The starting design is an 89-residue minibinder that lays two helices against its target, the bacterial enzyme 4-oxalocrotonate tautomerase. Nothing was tested at the bench; every structure and every effect on binding is a model's prediction.

Target sequence: MPLVTLTLKRNRPAEERRAIADAVHAALVDSIGIPADDRFQVVSSQFDDVIYDPAYLGISRTDDLVMIQVHLSTGRSVAQKKALFAAIATNLGALGIRPEDVLVTLVEIARENWSFGHGLATYADVPPPHLAGAA

Starting binder: MSEKKAFKNLLKNFKIAIKFILKAYKKIKSDDDDDDDDLKEFAERRTENTIENLDRLLKNGKYSKKEKNALKNIKKFLKKLLKEIKKAR

A model of the two together, with the target as the first chain:
């Protein structure tokens, strides 16, 4: 169950923002095997309030920057994470976003640190699907 | 299986990009909009970026002959569209 925030500096039409969100979700489905209906995303445009280093690590960034934060449960391999980064860049590239303008962070969440409602630690006693077979 | 779905999604994304570029092009052709220079710059940049990303896929990707032909056709269309956007005033 990933929780995704997408922060865009350049204001885009709502349909385009949705296409970007859809492309990121498809990358998650394809790379880390979440169900297609397992989707929580916030998309915002923050033209004046996105500050970035245009040259960090020698990577040239522009105002077309998309910052993507993915909160997901622990247990995915490095290979799965690499595949996710590549799939996101490829999918957004087809939408006309340069790979240099795609910044992704993963925040891994221990299962006891999720509450999906009712004030319960939902996964504390019932593991998430990708860990259920590993017990 | 997921490679076939991934290529199909890739084609869908290119079609979406073309839709937005064409929308911008139609607005540029209308002389009623004071934003035409900013819209033209955005449409050019978007089209150029999409072409560059296509070139990266064709150079580095593992695609069948049929898949390569589809990507090459999209590139050809985008190059023509970029030329038209640059001509618009």
């Amino acid at each position: 169950m990933p929780l995704v925030t997408l922060t865009l500096k350049r204001n885009r039409p709502a349909e385009e923002r949705r296409a970007i969100a859809d492309a990121v979700h498809a990358a998650l489905v394809d790379s880390i095997g979440i169900p297609a209906d397992d989707r929580f995303q916030v998309v915002s445009s923050q033209f004046d309030d996105v500050i970035y280093d245009p040259a960090y690590l020698g990577i040239s960034r522009t105002d077309d920057l998309v910052m993507i934060q993915v909160h997901l449960s622990t247990g995915r391999s490095v290979a799965q994470k690499k595949a996710l980064f590549a799939a996101i860049a490829t999918n957004l590239g087809a939408l006309g976003i340069r790979p240099e303008d795609v910044l992704v962070t993963l925040v891994e969440i221990a299962r006891e640190n999720w509450s999906f409602g009712h004030g319960l630690a939902t996964y504390a006693d019932v593991p998430p699907p990708h860990l259920a077979g590993a017990a | 299986m997921s490679e076939k779905k991934a290529f199909k999604n890739l084609l869908k994304n290119f079609k979406i990009a073309i839709k937005f570029i064409l929308k911008a092009y139609k607005k540029i052709k209308s002389d009623d909009d004071d934003d035409d220079d900013d819209l033209k710059e955005f449409a050019e940049r978007r089209t150029e970026n999409t072409i560059e990303n296509l070139d990266r896929l064709l150079k580095n990707g593992k695609y069948s002959k049929k898949e390569k032909n589809a990507l090459k056709n999209i590139k050809k269309f985008l190059k023509k569209l970029l030329k038209e956007i640059k001509k618009a005033r």

On the binder's first helix, Asn13, Phe14, Ile16 and Ala17 cover the target's Ala94 and Leu95, while Lys19 and Phe20 meet the helix bearing its Glu15 and Glu16. On the second, Asn49 and Asn53 hydrogen-bond to the target backbone around Gly96, and Arg45, Arg46 and Arg56 form salt bridges with the target's Asp64, Glu16 and Glu100, respectively.

Each variant is made from the current lead, the best design so far, and compared with it. All edits are to the binder.

Q: After the A6L edit, does predicted binding go down?

A: Yes, it goes down, so the edit is dropped. Ala6, on the first helix, only grazes the target's Asp30. Leucine rests against that residue, and the binder's Phe20 picks up the target's Ala19. A greasy side chain is a poor partner for a carboxylate, which may be why the added contact does not pay.

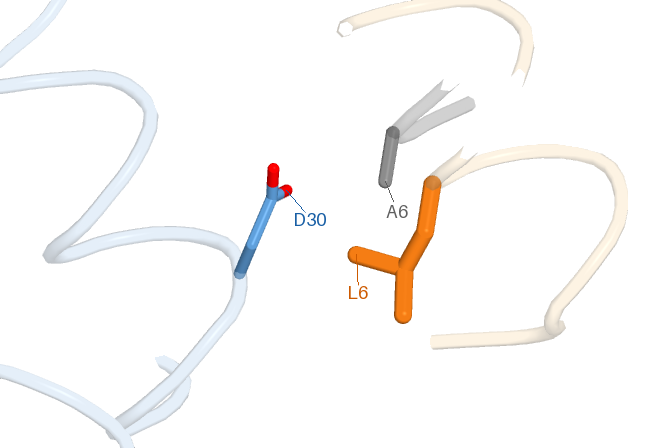
A6L beside the target's Asp30, with the old side chain gray, the new one orange and target residues blue. The close-ups each come from a single predicted structure, whose polar contacts are dashed; the description keeps to bonds found in a majority of the models.

Q: If N13S were made, would modelled binding suffer?

A: Yes, it would suffer, and Asn13 stays. Both side chains lie against the target's Leu95, and the binder's Thr50 gains a hydrogen bond to the backbone of the target's Gly96. Serine is shorter, though, and probably covers this largely nonpolar patch less well.

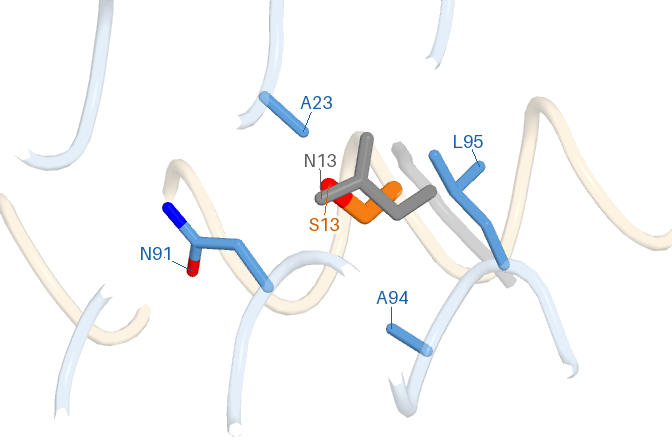
N13S with the target's Ala23, Asn91, Ala94 and Leu95.

Q: Might the R56Y variant be expected to bind more poorly?

A: Yes, far poorer binding is expected, and the variant is set aside. Arg56, on the second helix, lies along the target's Pro99 and pairs with its Glu100. With tyrosine, the binder cannot be placed reliably. A neutral ring cannot replace that salt bridge, so the long, positive side chain seems important here.

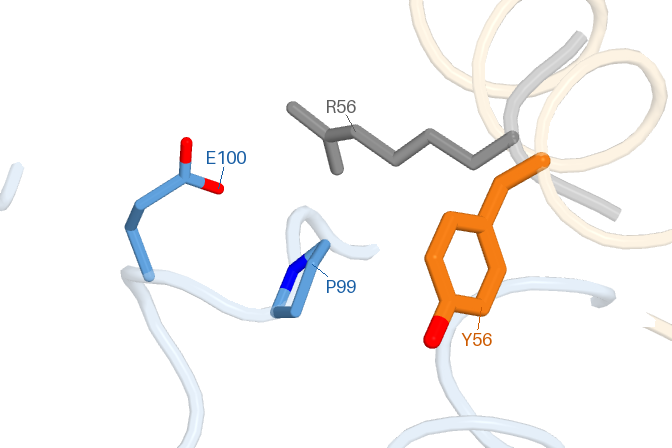
R56Y with the target's Pro99 and Glu100.

Q: Does R45A improve or worsen predicted binding?

A: It worsens it, so Arg45 is retained. This arginine bridges to the target's Asp64 but also sits near the like charge of its Arg10. Alanine keeps no lasting hold on the target, although the binder's Arg46 takes up Asp64. The original pairing appears to be worth more than the repulsion costs.

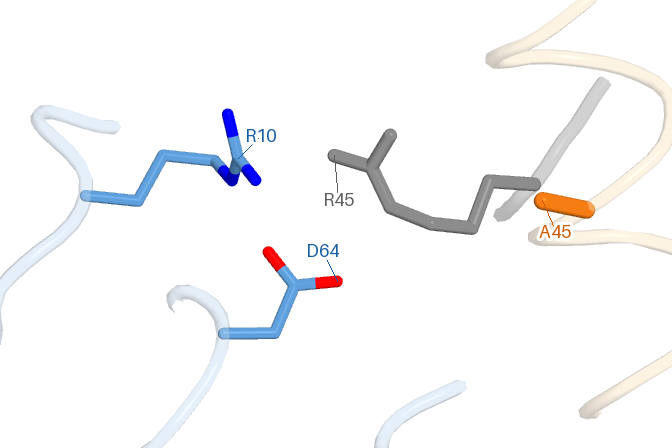
R45A with the target's Arg10 and Asp64.

Q: Is the T50M variant predicted to bind more strongly?

A: Yes, it appears to bind more strongly and becomes the current lead. Threonine and methionine both just brush the target from Gly93 to Gly96, and the one new contact is elsewhere, between the binder's Phe20 and the target's Ala19. A flexible, nonpolar side chain may suit this stretch of mostly small residues, but the contacts alone do not explain the gain.

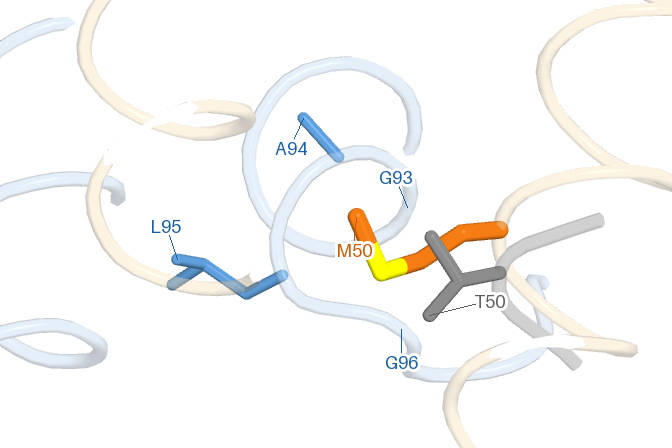
T50M beside the target's Gly93, Ala94, Leu95 and Gly96.

Q: What does F42Y do to binding in the model?

A: It enhances predicted binding and is carried forward alongside T50M. In the current lead, Phe42 on the second helix has no consistent partner on the target. Tyrosine keeps the ring and adds a hydroxyl, forming a hydrogen bond to the target's Glu16. That bond is the likely source of the improvement.

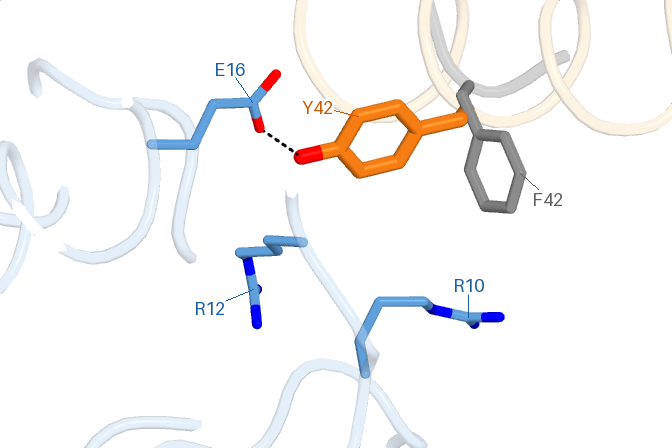
F42Y with the target's Arg10, Arg12 and Glu16.

Q: After A6T+N53K+L57R, does computed binding go down?

A: Yes, it falls steeply, and none of these edits is kept. Beforehand, Ala6 skims the target's Asp30, Leu57 skims its Thr90, and Asn53 hydrogen-bonds to the backbone of its Gly93 and Ile97. Afterwards there is no trustworthy arrangement of the complex. Replacing a compact backbone-binding amide with lysine is a plausible cause, but the edits cannot be judged separately.

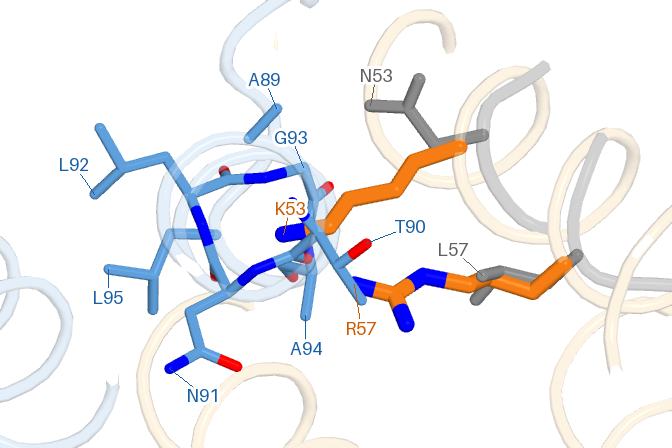
N53K and L57R, with the variant laid onto the earlier design's pose, near the target's Thr90, Gly93 and Ala94.

Q: If F20Y were made, would predicted binding suffer?

A: Yes, it would suffer badly, so Phe20 stays. Its ring, on the first helix, rests on the target's Glu15, Glu16 and Ala19. Tyrosine adds a hydrogen bond to Glu15 but loses Ala19, and the binder's Arg46 is no longer near the target's Arg12. The hydroxyl may pull the ring out of a snug seat. The same swap that helps at position 42 is costly here, despite a new hydrogen bond.

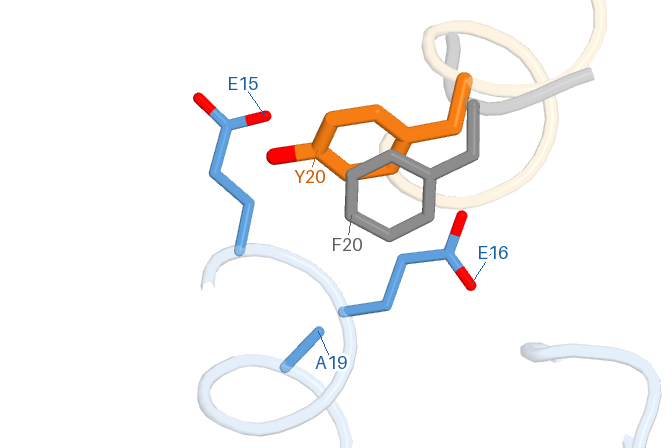
F20Y with the target's Glu15, Glu16 and Ala19.

Q: Might A17V+F20I+K23E be expected to bind more poorly?

A: Yes, much poorer binding is expected, and the current lead stands. In that design Ala17 touches the target's Leu95, Phe20 covers its Glu15, Glu16 and Ala19, and Lys23 forms a salt bridge with Glu15. The model cannot dock the variant with any certainty. Charge reversal beside Glu15, loss of the ring and crowding at position 17 could each contribute.

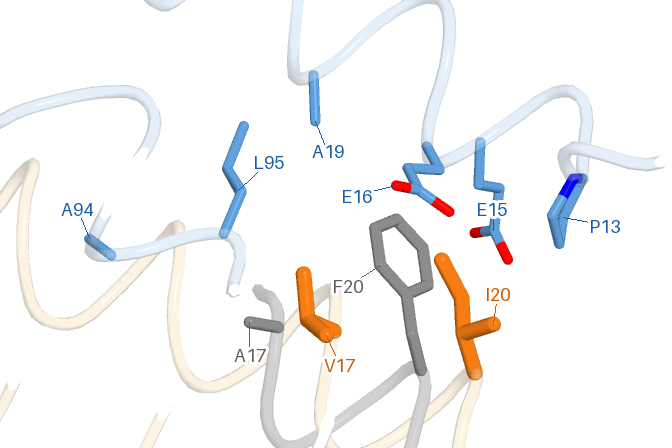
F20I and A17V with the target's Glu15, Glu16, Ala19, Ala94 and Leu95.

Q: Does F14W improve or worsen modelled binding?

A: It worsens it greatly and is discarded. Tryptophan sits against the target's Ala94 just as Phe14 does, while the binder's Arg46 loses its proximity to the target's Arg12. Neither observation accounts for so large a drop. The bulkier double ring may disturb how the helices settle.

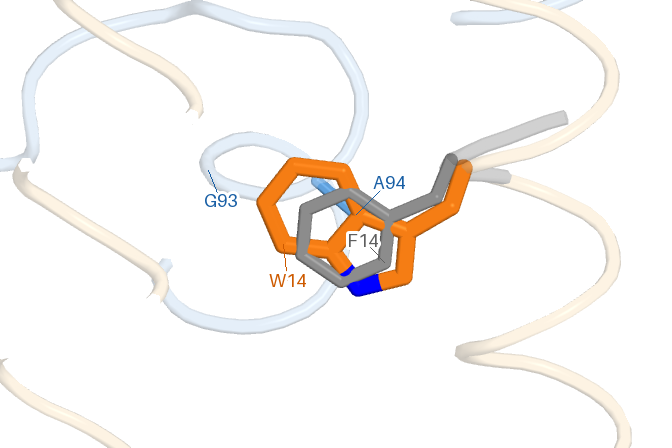
F14W beside the target's Gly93 and Ala94.

Q: Is A6G+R45T+R46A predicted to bind more strongly?

A: No, it appears to bind far more weakly and goes no further. The edits trim Ala6 near the target's Asp30 and remove the arginines that pair with its Asp64 and Glu16, along with Arg46's hydrogen bond to the target's Leu95 backbone. No dependable binding position emerges. Losing Arg45 is already harmful in R45A, and this time Arg46 cannot step in, though the share of each edit is unknown.

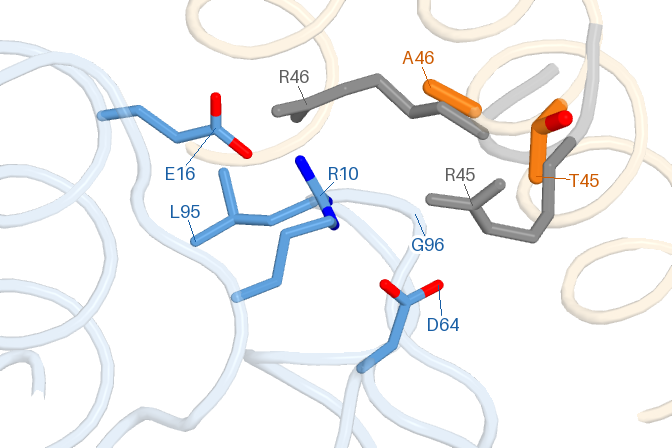
R46A and R45T with the target's Arg10, Glu16, Asp64, Leu95 and Gly96.

Q: What does K23N+Y42H+M50A do to computed binding?

A: It impairs it severely, so the current lead is unchanged. Asn23 gives up the salt bridge to the target's Glu15. His42 lacks the hydrogen bond to Glu16 and merely grazes the target's Arg10. Met50 lies against the target's Gly96 in the current lead, whereas alanine only skims that stretch. Several holds loosen together, and none can be singled out.

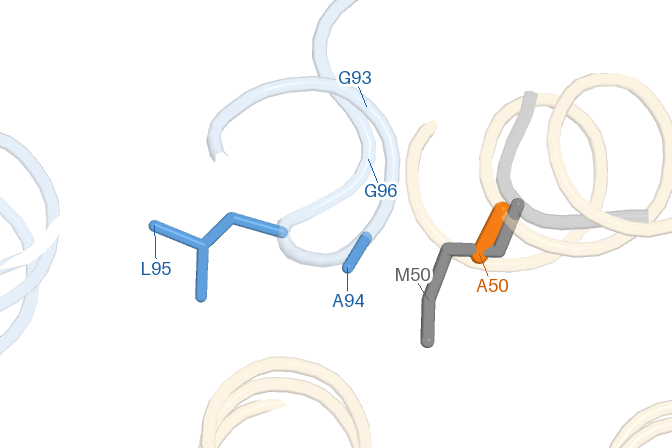
M50A beside the target's Gly93, Ala94, Leu95 and Gly96.

Q: After the F14M edit, does predicted binding go down?

A: Yes, it drops sharply, and Phe14 remains. Methionine still meets the target's Ala94. The binder's Asn13 gains contact with Ala94 and its Lys19 pairs with the target's Glu15, but its Leu10 comes away from the target's Thr90. Together with F14W, this suggests that the shape of a single six-membered ring matters more than simply touching Ala94.

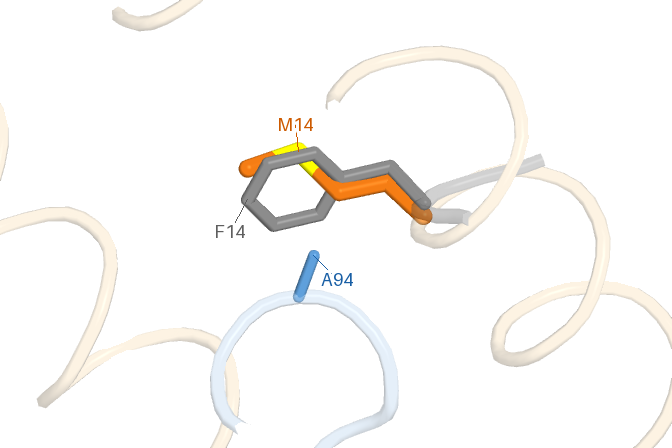
F14M beside the target's Ala94.

Q: If N13I+F14Y+A17G were made, would modelled binding suffer?

A: No, it would improve, and this variant becomes the current lead. Where Asn13 rests on the target's Leu95, isoleucine also reaches Ala23, Asn91 and Ala94. Tyr14 keeps a six-membered ring on Ala94, while Gly17 eases away from Leu95. Elsewhere, the binder's Ala6, Met50 and Leu57 settle against the target's Asp30, Ala94 and Thr90, respectively. Fuller nonpolar coverage, perhaps with glycine letting the helix sit closer, is a reasonable explanation, but the credit belongs to the set.

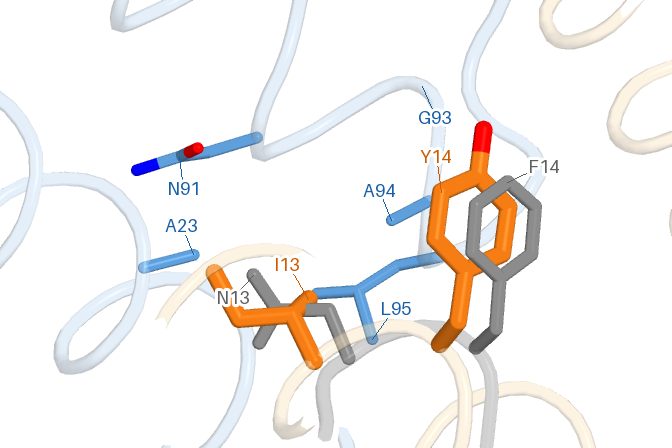
N13I and F14Y with the target's Ala23, Asn91, Gly93, Ala94 and Leu95.

Q: Might the R46L variant be expected to bind more poorly?

A: No, binding should be similar, and without a gain Arg46 stays. Leucine keeps the contact with the target's Gly96 but gives up the salt bridge to Glu16 and the hydrogen bonds to the Leu95 and Gly96 backbone. It also removes a positive charge near the target's Arg12. That relief may offset the lost bonds.

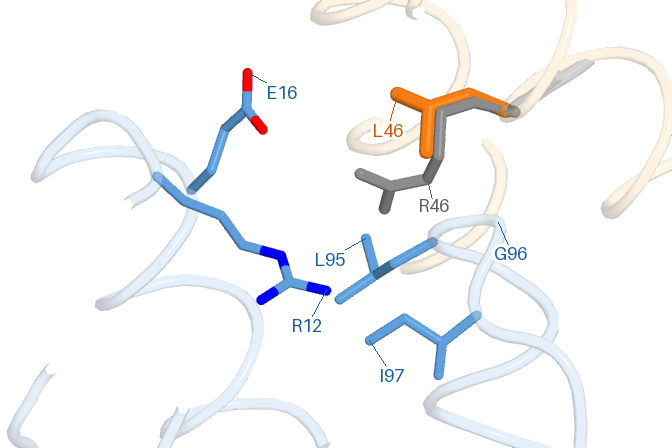
R46L with the target's Arg12, Glu16, Leu95, Gly96 and Ile97.

Q: Does N9R+K23R+K29L improve or worsen predicted binding?

A: Neither; it looks about neutral and is not adopted. On the first helix, Arg9 trades asparagine's hydrogen bond to the target's Asp30 for a salt bridge and side-chain contact. Arg23 preserves the pairing with the target's Glu15, and position 29 stays clear of the target either way. Exchanging one workable polar partner for another seems to add little.

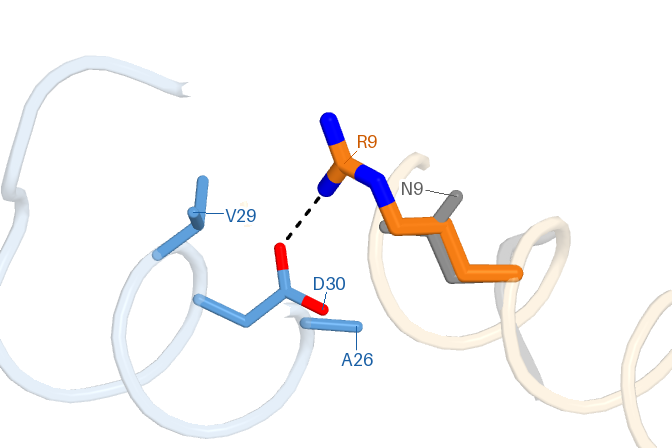
N9R with the target's Ala26, Val29 and Asp30.

The best design overall carries N13I+F14Y+A17G+F42Y+T50M. It is predicted to bind far better than the start, and its interface is modelled with confidence.

Final binder: MSEKKAFKNLLKIYKIGIKFILKAYKKIKSDDDDDDDDLKEYAERRTENMIENLDRLLKNGKYSKKEKNALKNIKKFLKKLLKEIKKAR

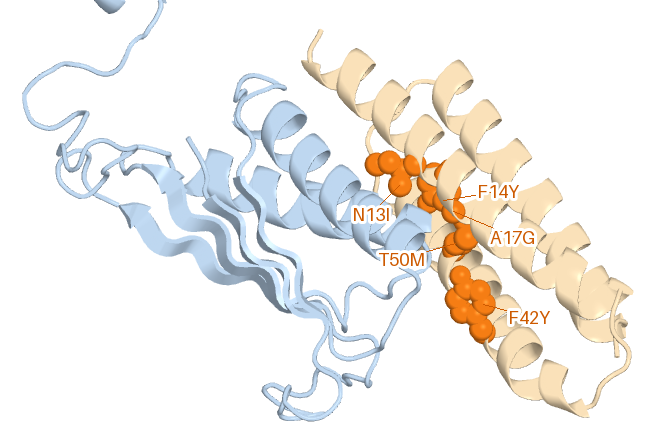
The whole final complex, with the target pale blue, the binder pale orange and the side chains that differ from the start as orange spheres.

The predictions favor close, largely nonpolar coverage of the target from Thr90 to Gly96. On the binder, that means methionine at 50 and the combination of Ile13, Tyr14 and Gly17, supported by Leu10, Ile16 and Leu57. Position 14 appears to need a six-membered aromatic ring, and position 20 does best with phenylalanine against the target's Glu15, Glu16 and Ala19. Tyrosine is preferred at 42, although its hydrogen bond to Glu16 is not a steady feature of the final model.

Around this core, the predictions favor arginines at 45 and 56 facing the target's Asp64 and Glu100. Asn49 and Asn53 hold the target backbone and a positive residue at 23 pairs with its Glu15, though none of these is tested alone. Position 46 tolerates leucine. The edits to avoid are leucine at 6, serine at 13, tryptophan or methionine at 14, tyrosine at 20 or 56, and alanine at 45.